Reading an antibody interface against a DUF600 family protein, one mutant at a time

The target is a DUF600 family protein from Gammaproteobacteria, possibly one domain of a longer chain.

Target sequence: MSFDEIYLSIAGNMLENIQSKDWITSHIDVEYYGEDALEMGGGFTTKDNLFTSFKFRKFDRRIINDFHRLHQMTIENNFSKWNRAKFTLEPTGKFNMEFEWDQALFDEVERLNNE

The site joins a strand (Tyr33 and Ala37 to Met40), an acidic loop (Glu35 and Asp36) and a helical face rich in arginine (Phe56, Arg57, Arg61, Arg62, Asn65, His68, Arg69), with Asp60 beside it. It therefore offers both charges and some greasy surface.

The binder is an antibody Fv, numbered sequentially along each chain. Heavy-chain positions 27 to 33 lie in the first binding loop, 50 to 57 in the second and 98 to 104 in the third. Light-chain positions 30 to 32, 50 to 56 and 91 to 96 lie in its three loops, and 49 is framework.

Starting binder: VH: EVQLVQSGAEVKKPGASVKVSCKASGYISKNAFIYWVRQAPGQGLEWIGEIFTEDGETNFNEKFKSRATLTVDTSTSTAYLELSSLRSEDTAVYYCARDNNLTYWGQGTLVTVSS VL: DIQMTQSPSSLSASVGDRVTITCKASQNIRDYLAWFQQKPGKAPKGLIRSATDLLSGVPSRFSGSGSGTDFTLTISSLQPEDFATYYCQQDKSDPLTFGQGTKVEIK

The two are predicted to dock like this:
Amino acid sequence: MSFDEIYLSIAGNMLENIQSKDWITSHIDVEYYGEDALEMGGGFTTKDNLFTSFKFRKFDRRIINDFHRLHQMTIENNFSKWNRAKFTLEPTGKFNMEFEWDQALFDEVERLNNE
Amino acid sequence: EVQLVQSGAEVKKPGASVKVSCKASGYISKNAFIYWVRQAPGQGLEWIGEIFTEDGETNFNEKFKSRATLTVDTSTSTAYLELSSLRSEDTAVYYCARDNNLTYWGQGTLVTVSS
Amino acid sequence: DIQMTQSPSSLSASVGDRVTITCKASQNIRDYLAWFQQKPGKAPKGLIRSATDLLSGVPSRFSGSGSGTDFTLTISSLQPEDFATYYCQQDKSDPLTFGQGTKVEIK
Repeated sequence: MSFDEIYLSIAGNMLENIQSKDWITSHIDVEYYGEDALEMGGGFTTKDNLFTSFKFRKFDRRIINDFHRLHQMTIENNFSKWNRAKFTLEPTGKFNMEFEWDQALFDEVERLNNE
Repeated sequence: EVQLVQSGAEVKKPGASVKVSCKASGYISKNAFIYWVRQAPGQGLEWIGEIFTEDGETNFNEKFKSRATLTVDTSTSTAYLELSSLRSEDTAVYYCARDNNLTYWGQGTLVTVSS
Repeated sequence: DIQMTQSPSSLSASVGDRVTITCKASQNIRDYLAWFQQKPGKAPKGLIRSATDLLSGVPSRFSGSGSGTDFTLTISSLQPEDFATYYCQQDKSDPLTFGQGTKVEIK
């Protein structure tokens, strides 16, 4: 599976979970806690600037596997390590994927794993 | 690693109820399902049901729907399975797991139902 | 309900052998399949998600293949720590269901 195939899978899941024709932007935020632990958030914004959170329980279950697969592919392709991602999608089909290393998140996860 | 620690073994009589706890070390994911699986002695794995941590919505294997209750207490990072009207065939090890972390399951809780 | 059938139910093998376990779904589940390993007295441990994707820390001798209804777990060179029972699981639709398990024993 290619990066584009993963991105299209994520976007398709998001589109099925946007209930408004008037939306202007959407996103999923991911926090990766290592050892296959993953947290998600996100939603979409409509033309009236109101934000609606996604109901992730209604997503196709593959959404979690898509982000895990993405994380593994970034390792295999020697990307810089990351523990945060943001996938942004617009009604035109334009999308963007941003990765970030958050040292504070890493440190907090290490503290919790050692308590 | 972030661990799921379950409550200790239980011995129950037929007709009683049992409540098994599953505590996440540190935190419990908001946008993930916690699911429960049981394994009778010498047998395979049987999915009981799941609960979405953000809103408490549940899905059950129909076999258990009338007798099983799932809850999550986010203030203590603990999920619970309660199974009522116990029968001898409910004797099993009960496991909790998360759909966003397939690597680490709870250690299991033996529930023995005997007269 | 989607039924998952594993074959064989058990097998005996020697260290170094190539081991193949199959899992068949009663209907198309695309790649919504995971593999788990369980040792006696222990909780199951995830090996593979989405039919082919190794979980973190799983040795590269494990591989998964297939889509649709027919899936395979392969251990390319069996190690002493690989003697266990293996389960497939579908997560396409509720109720989530497991195969009956395949016990891999030392010959």

Everything here is computed, structures and outcomes alike: each mutant is judged by how a prediction model rates its interface, not by an assay, so real binding remains unknown. Each mutant is compared with the parent sequence, meaning the best design so far.

Do heavy-chain phenylalanine 33 to tyrosine and phenylalanine 52 to aspartate, with light-chain arginine 30 to asparagine, undermine what the parent sequence already does well against the target? There, Phe33 packs on target Arg57, Phe52 packs on Phe56 and Arg57, and light-chain Arg30 pairs with Asp60, though it sits near Arg62.

Result: Yes, the mutant is predicted to undermine it, and the parent sequence stays. Tyr33 keeps Arg57 and bonds to the backbone of Phe56, Asp52 pairs with Lys55 instead, and Asn30 has no lasting contact. The pose also moves. Losing the aromatic ring at 52 may matter, but the mutations can't be separated.

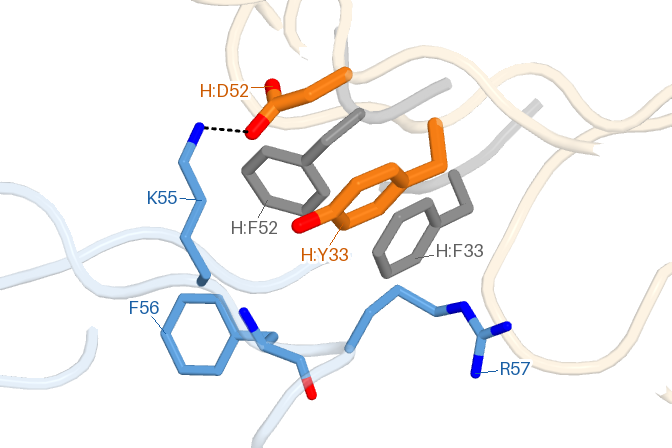
Heavy-chain phenylalanine 33 to tyrosine and phenylalanine 52 to aspartate, old side chains gray and new ones orange, with target Lys55, Phe56 and Arg57 in blue. Only one of the repeated predictions is pictured each time, with dashes for its possible hydrogen bonds; a bond that most other predictions lack is treated as absent in the text.

Evaluate the effect of heavy-chain serine 29 to proline, asparagine 31 to methionine and asparagine 100 to glutamine on the affinity of the binder for the target. Ser29 hydrogen-bonds to Glu39. Asn31 bonds to Glu39 and Met40 and packs on Met40 and Phe56. Asn100 bonds to Leu38 and His68 and packs on Ile64.

Result: Predicted affinity decreases, and the parent sequence stays. Pro29 packs on Tyr33, Met31 on Asp29, Met40 and Gly41, and Gln100 still reaches Leu38 and Ile64. Proline cannot replace serine's side-chain hydrogen bond, a possible cause, but the pose shifts too.

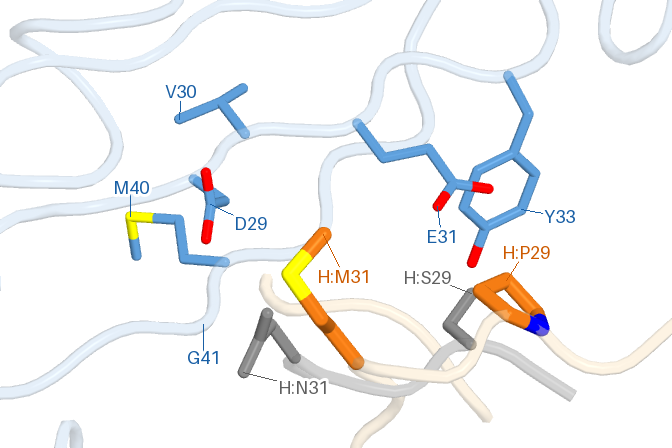
Heavy-chain asparagine 31 to methionine and serine 29 to proline, with target Asp29, Val30, Glu31, Tyr33, Met40 and Gly41.

What happens to binding of the target when the heavy chain carries tyrosine 27 to asparagine, serine 29 to asparagine and asparagine 31 to isoleucine? Tyr27 packs on Tyr33, Ser29 bonds to Glu39, and Asn31 holds Glu39, Met40 and Phe56.

Result: Binding is predicted to deteriorate sharply, and the parent sequence stays. Asn27 and Asn29 find no stable partner, and Ile31 only grazes Glu39. Most of the first loop's grip disappears, probably in part because asparagine lacks tyrosine's aromatic surface.

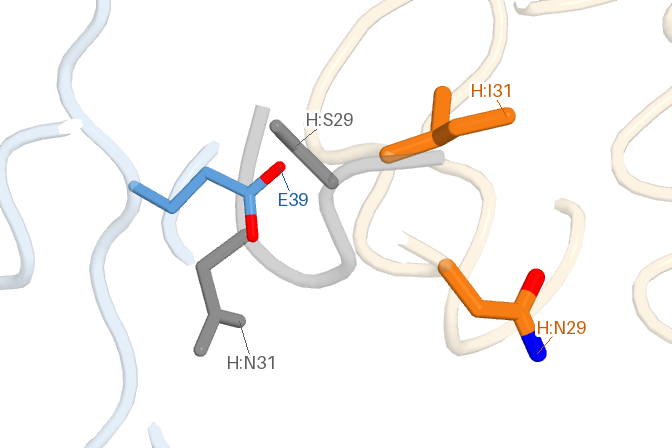
Heavy-chain asparagine 31 to isoleucine and serine 29 to asparagine, with target Glu39.

Hypothetically, would heavy-chain asparagine 31 to valine, aspartate 55 to asparagine and aspartate 99 to glutamate make this binder worse at binding the target or better? Asn31 holds Glu39, Met40 and Phe56, Asp55 forms a salt bridge with Arg57, and Asp99 has only a glancing contact with Ile64.

Result: Much worse, by prediction, so the parent sequence stays. Val31 packs on Glu39 and Met40 but loses Phe56, while Asn55 and Glu99 hold nothing. The neutral Asn55 cannot form a salt bridge with Arg57, which is a likely part of the loss.

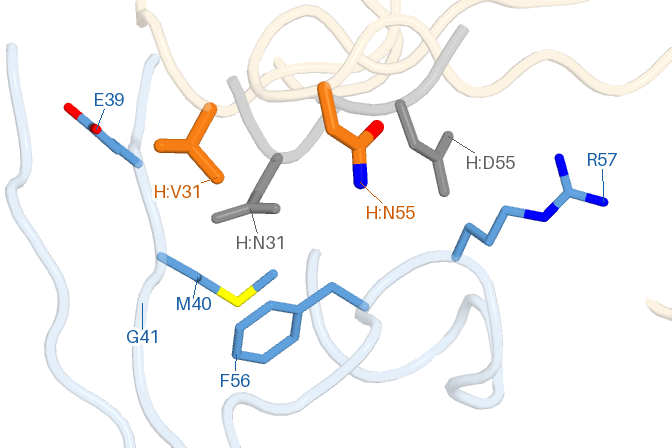
Heavy-chain asparagine 31 to valine and aspartate 55 to asparagine, with target Glu39, Met40, Gly41, Phe56 and Arg57.

Do heavy-chain asparagine 31 to methionine and leucine 102 to arginine, with light-chain tyrosine 32 to asparagine, compromise recognition of the target? Asn31 holds Glu39, Met40 and Phe56, Leu102 touches nothing steadily, and light-chain Tyr32 bonds to Asp60 and packs on Asp60 and Arg62.

Result: No, recognition is predicted to improve, and this mutant becomes the parent sequence. Met31 packs on Glu39, Met40, Phe56 and Ile64, Arg102 forms a salt bridge with Glu35, and Asn32 keeps the bond to Asp60. A positive charge suits the acidic loop, though credit belongs to the set.

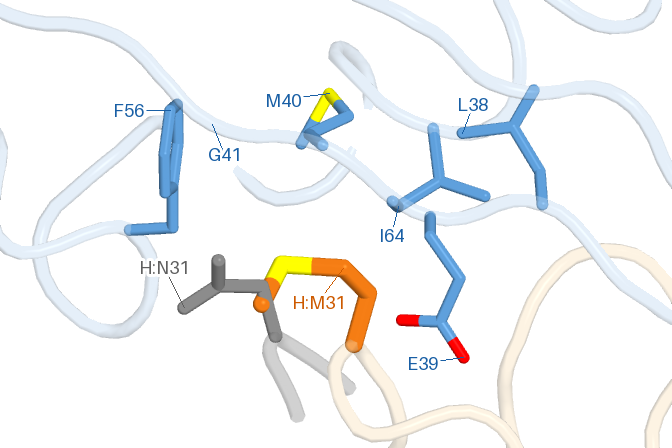
Heavy-chain asparagine 31 to methionine, with target Leu38, Glu39, Met40, Gly41, Phe56 and Ile64.

Does changing heavy-chain phenylalanine 52 to tyrosine, light-chain arginine 49 to serine and light-chain lysine 92 to histidine improve binding, or is it a liability? Phe52 packs on Phe56 and Arg57, Arg49 bonds to and packs on Asn65, and Lys92 merely brushes Asp60.

Result: It's a serious liability, by prediction, and the parent sequence stays. Tyr52 and His92 have no settled contact, and Ser49 just skims Asn65. The short serine probably cannot replace arginine's reach, but the pose shifts, so the causes stay tangled.

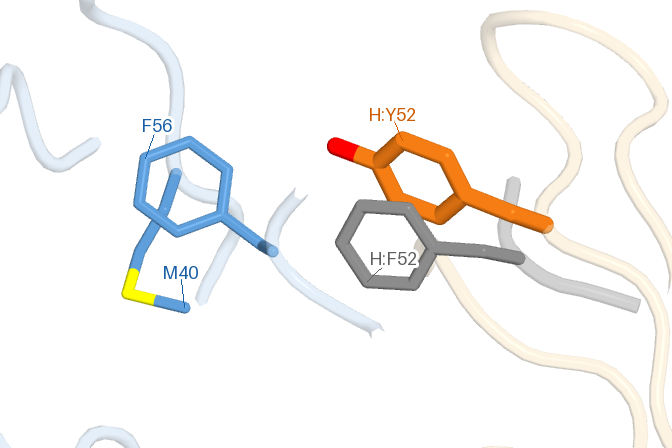
Heavy-chain phenylalanine 52 to tyrosine, with target Met40 and Phe56.

Do heavy-chain tyrosine 27 to threonine and phenylalanine 52 to methionine, with light-chain asparagine 32 to phenylalanine, undermine what the parent sequence already does well against the target? Tyr27 packs on Ala37 and Glu39 and bonds to Glu39, Phe52 packs on Phe56 and Arg57, and light-chain Asn32 bonds to Asp60.

Result: Yes, the prediction is of a large loss, and the parent sequence stays. Thr27 packs only on Tyr33, Met52 keeps Arg57 but not Phe56, and Phe32 packs on Asp60 and Arg62 without a hydrogen bond. Greasy Phe32 is probably a poor match for those charged neighbors.

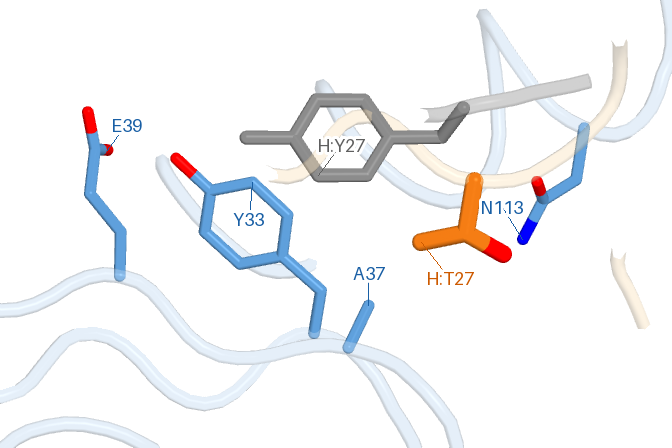
Heavy-chain tyrosine 27 to threonine, with target Tyr33, Ala37, Glu39 and Asn113.

Evaluate the effect of heavy-chain serine 29 to threonine, phenylalanine 33 to tryptophan and aspartate 99 to glutamine on the affinity of the binder for the target. Ser29 bonds to Leu38 and Glu39, Phe33 packs on Arg57 and Arg61, and Asp99 has no steady partner.

Result: Predicted affinity increases, and this mutant becomes the parent sequence. Thr29 keeps both bonds and packs on Ala37 and Glu39, Trp33 packs on Arg61 and Ile64, and Gln99 bonds to Arg61. That new polar contact may help, but no single mutation is isolated.

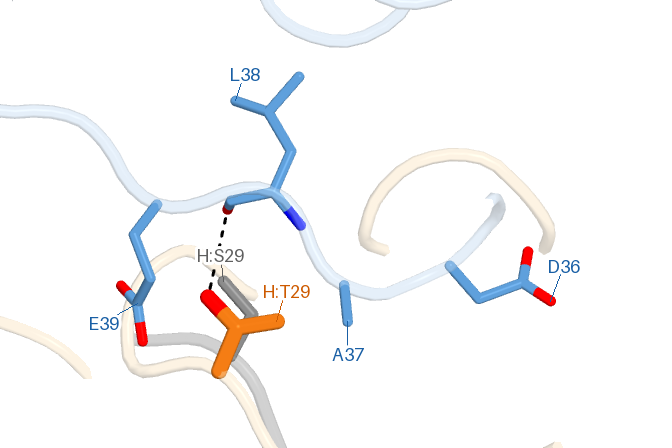
Heavy-chain serine 29 to threonine, with target Asp36, Ala37, Leu38 and Glu39.

What happens to binding of the target when the heavy chain carries glutamate 50 to aspartate, arginine 102 to histidine and tyrosine 104 to lysine? Glu50 pairs with Arg61, Arg102 pairs with Glu35 and also holds Asp36, and Tyr104 bonds to and packs on Asp36.

Result: Binding is predicted to deteriorate, and the parent sequence stays. Asp50 keeps its salt bridge, His102 hydrogen-bonds to Glu35 and Asp36, and Lys104 pairs with Asp36. Histidine is usually less charged than arginine, perhaps a weaker match for this acidic loop.

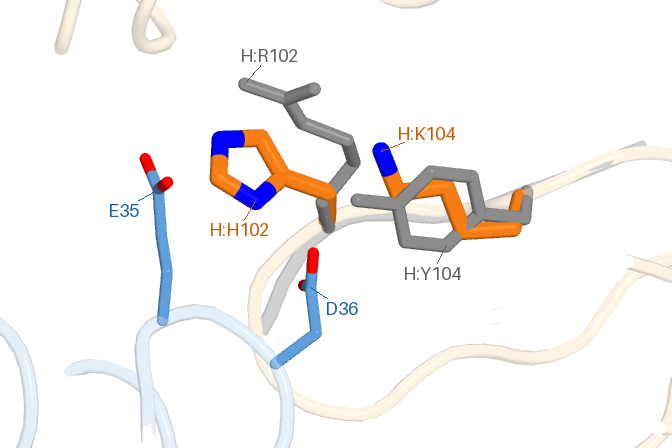
Heavy-chain arginine 102 to histidine and tyrosine 104 to lysine, with target Glu35 and Asp36.

Hypothetically, would heavy-chain methionine 31 to valine and asparagine 101 to lysine, with light-chain leucine 96 to alanine, make this binder worse at binding the target or better? Met31 packs on Glu39, Met40, Phe56 and Ile64. Asn101 bonds to Glu35 and Asn65 and packs on His68. Light-chain Leu96 packs on Arg61.

Result: Worse, by prediction, and the parent sequence stays. Val31 keeps Met40 and Ile64 but loses Phe56, Lys101 keeps only His68, and Ala96 touches nothing steadily. Smaller side chains at 31 and 96 probably cover less of the target.

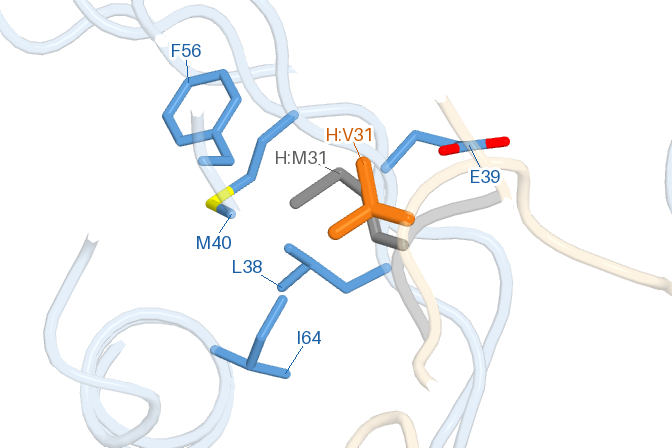
Heavy-chain methionine 31 to valine, with target Leu38, Glu39, Met40, Phe56 and Ile64.

Do heavy-chain glutamine 99 to serine and light-chain arginine 49 to histidine and serine 56 to threonine compromise recognition of the target? Gln99 bonds to Arg61, Arg49 bonds to the backbone of Arg61 and packs on Asn65, and Ser56 bonds to Glu35.

Result: Yes, recognition is predicted to be badly compromised, and the parent sequence stays. Ser99 holds nothing, His49 keeps Asn65 but not Arg61, and Thr56 keeps Glu35. Serine is probably too short to do glutamine's job.

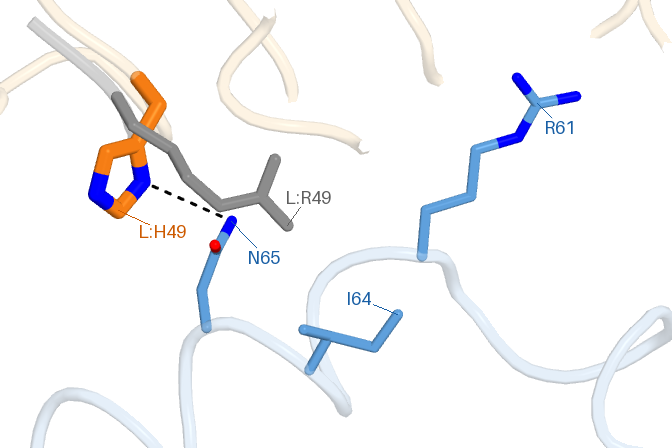
Light-chain arginine 49 to histidine, with target Arg61, Ile64 and Asn65.

Does changing heavy-chain tyrosine 27 to phenylalanine and phenylalanine 52 to threonine, with light-chain asparagine 32 to threonine, improve binding, or is it a liability? Tyr27 packs on Tyr33 and Ala37, Phe52 on Phe56 and Arg57, and light-chain Asn32 bonds to Asp60.

Result: It's a liability, by prediction, and the parent sequence stays. Phe27 gains Val109 and Leu112, but Thr52 loses Phe56 and Thr32 hardly meets Asp60. The missing aromatic ring at 52 may outweigh the greasy gain at 27.

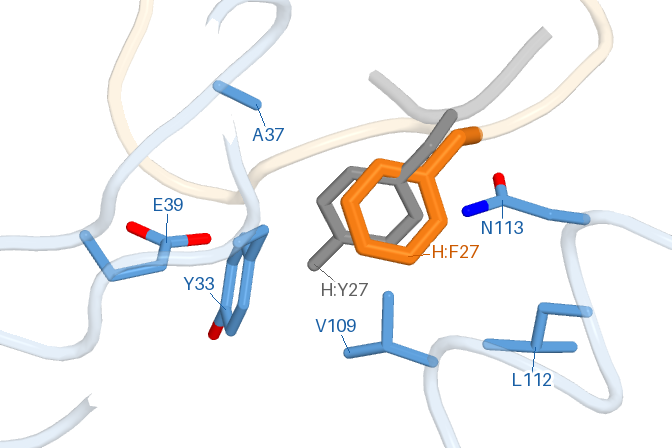
Heavy-chain tyrosine 27 to phenylalanine, with target Tyr33, Ala37, Glu39, Val109, Leu112 and Asn113.

Do heavy-chain tyrosine 27 to aspartate and light-chain asparagine 32 to lysine and aspartate 91 to phenylalanine undermine what the parent sequence already does well against the target? Tyr27 packs on Tyr33 and Ala37, Asn32 bonds to Asp60, and Asp91 packs on Arg61.

Result: Yes, a loss is predicted, and the parent sequence stays. Lys32 gains a salt bridge with Asp60, but Asp27 and Phe91 have no lasting contact. Small, charged aspartate probably cannot replace tyrosine's packing.

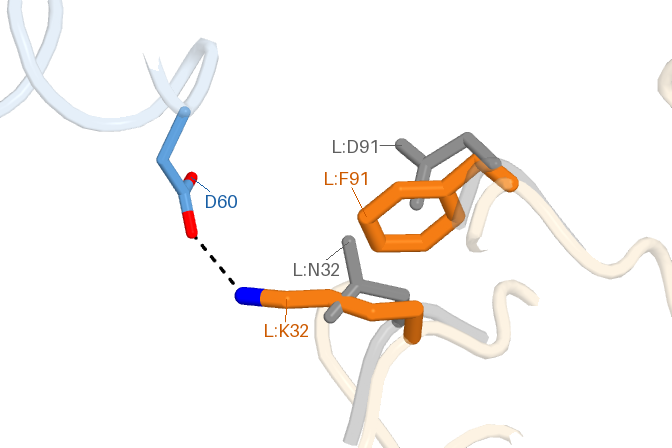
Light-chain asparagine 32 to lysine and aspartate 91 to phenylalanine, with target Asp60.

Evaluate the effect of heavy-chain tyrosine 27 to arginine, glutamate 50 to methionine and asparagine 100 to arginine on the affinity of the binder for the target. Tyr27 packs on Tyr33 and Ala37, Glu50 pairs with Arg61, and Asn100 packs on Asp36 and bonds to the backbone of Ala37 and Leu38.

Result: Predicted affinity decreases, and the parent sequence stays. Arg27 packs on Leu112, Met50 scarcely meets Arg61, and Arg100 bonds to the backbone of Asp36 and Leu38. Uncharged methionine cannot form glutamate's salt bridge, a likely contributor.

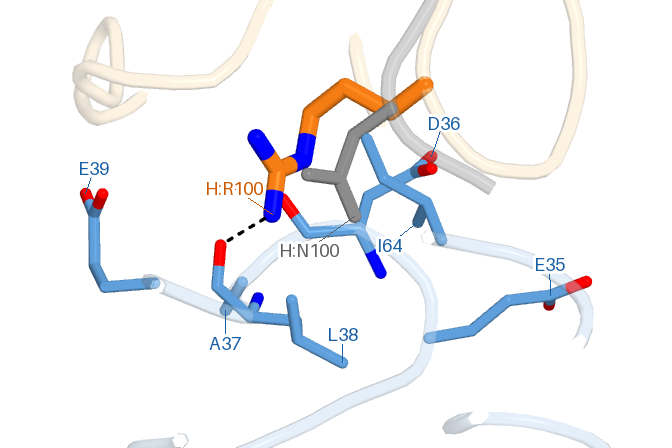
Heavy-chain asparagine 100 to arginine, with target Glu35, Asp36, Ala37, Leu38, Glu39 and Ile64.

What happens to binding of the target when the binder carries heavy-chain threonine 29 to alanine and tryptophan 33 to phenylalanine, with light-chain leucine 55 to asparagine? Thr29 bonds to Leu38 and Glu39 and packs on Ala37 and Glu39, Trp33 packs on Arg61 and Ile64, and light-chain Leu55 has no steady contact.

Result: Binding is predicted to improve, and this mutant becomes the parent sequence. Ala29 keeps only Ala37, Phe33 packs on Arg57 and Arg61, and Asn55 still touches nothing steadily. The contacts don't clearly explain the gain, since position 29 loses its hydrogen bonds.

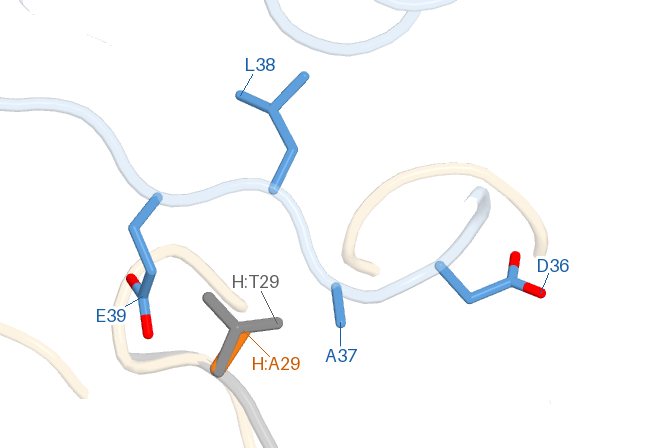
Heavy-chain threonine 29 to alanine, with target Asp36, Ala37, Leu38 and Glu39.

This last mutant is the overall best, predicted to be far better than the starting binder. It differs at heavy-chain Ala29, Met31, Gln99 and Arg102 and light-chain Asn32 and Asn55; heavy-chain Phe33 is back to its original residue.

Final binder: VH: EVQLVQSGAEVKKPGASVKVSCKASGYIAKMAFIYWVRQAPGQGLEWIGEIFTEDGETNFNEKFKSRATLTVDTSTSTAYLELSSLRSEDTAVYYCARQNNRTYWGQGTLVTVSS VL: DIQMTQSPSSLSASVGDRVTITCKASQNIRDNLAWFQQKPGKAPKGLIRSATDLNSGVPSRFSGSGSGTDFTLTISSLQPEDFATYYCQQDKSDPLTFGQGTKVEIK

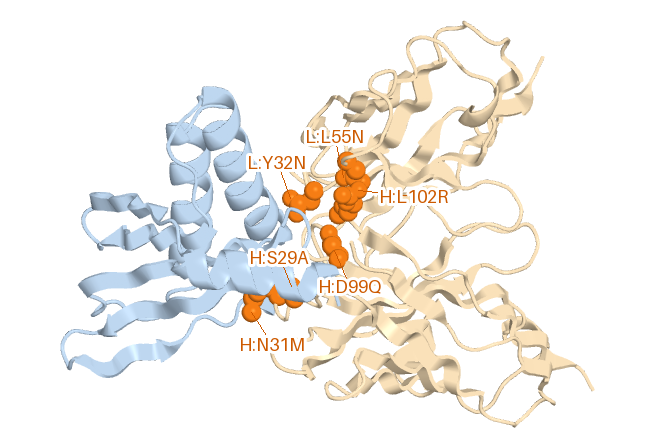
The whole final complex, target pale blue and binder pale orange, with side chains that differ from the start as orange spheres.

What does this target want from a binder? The predictions favor an aromatic first heavy-chain loop: tyrosine at 27, where all five replacements lose in company with other mutations, and phenylalanine or tryptophan at 33. Methionine at 31 fits the greasy patch around Met40 and Phe56, though it also appears in one losing set; valine and isoleucine fare worse. Position 29 accepts serine, threonine or alanine, while proline and asparagine appear only in losing sets. Phenylalanine at 52 is best left alone.

Charge should be matched to place. Heavy-chain Glu50 and Asp55 face arginines, Arg102 faces the acidic loop, and Gln99 reaches Arg61. On the light chain, the predictions favor arginine at 49 and a small polar asparagine at 32, beside Asp60. Avoid shortening side chains that reach the target, or neutralizing those that form salt bridges. Since every mutant combines three mutations, these are leanings to test, not rules.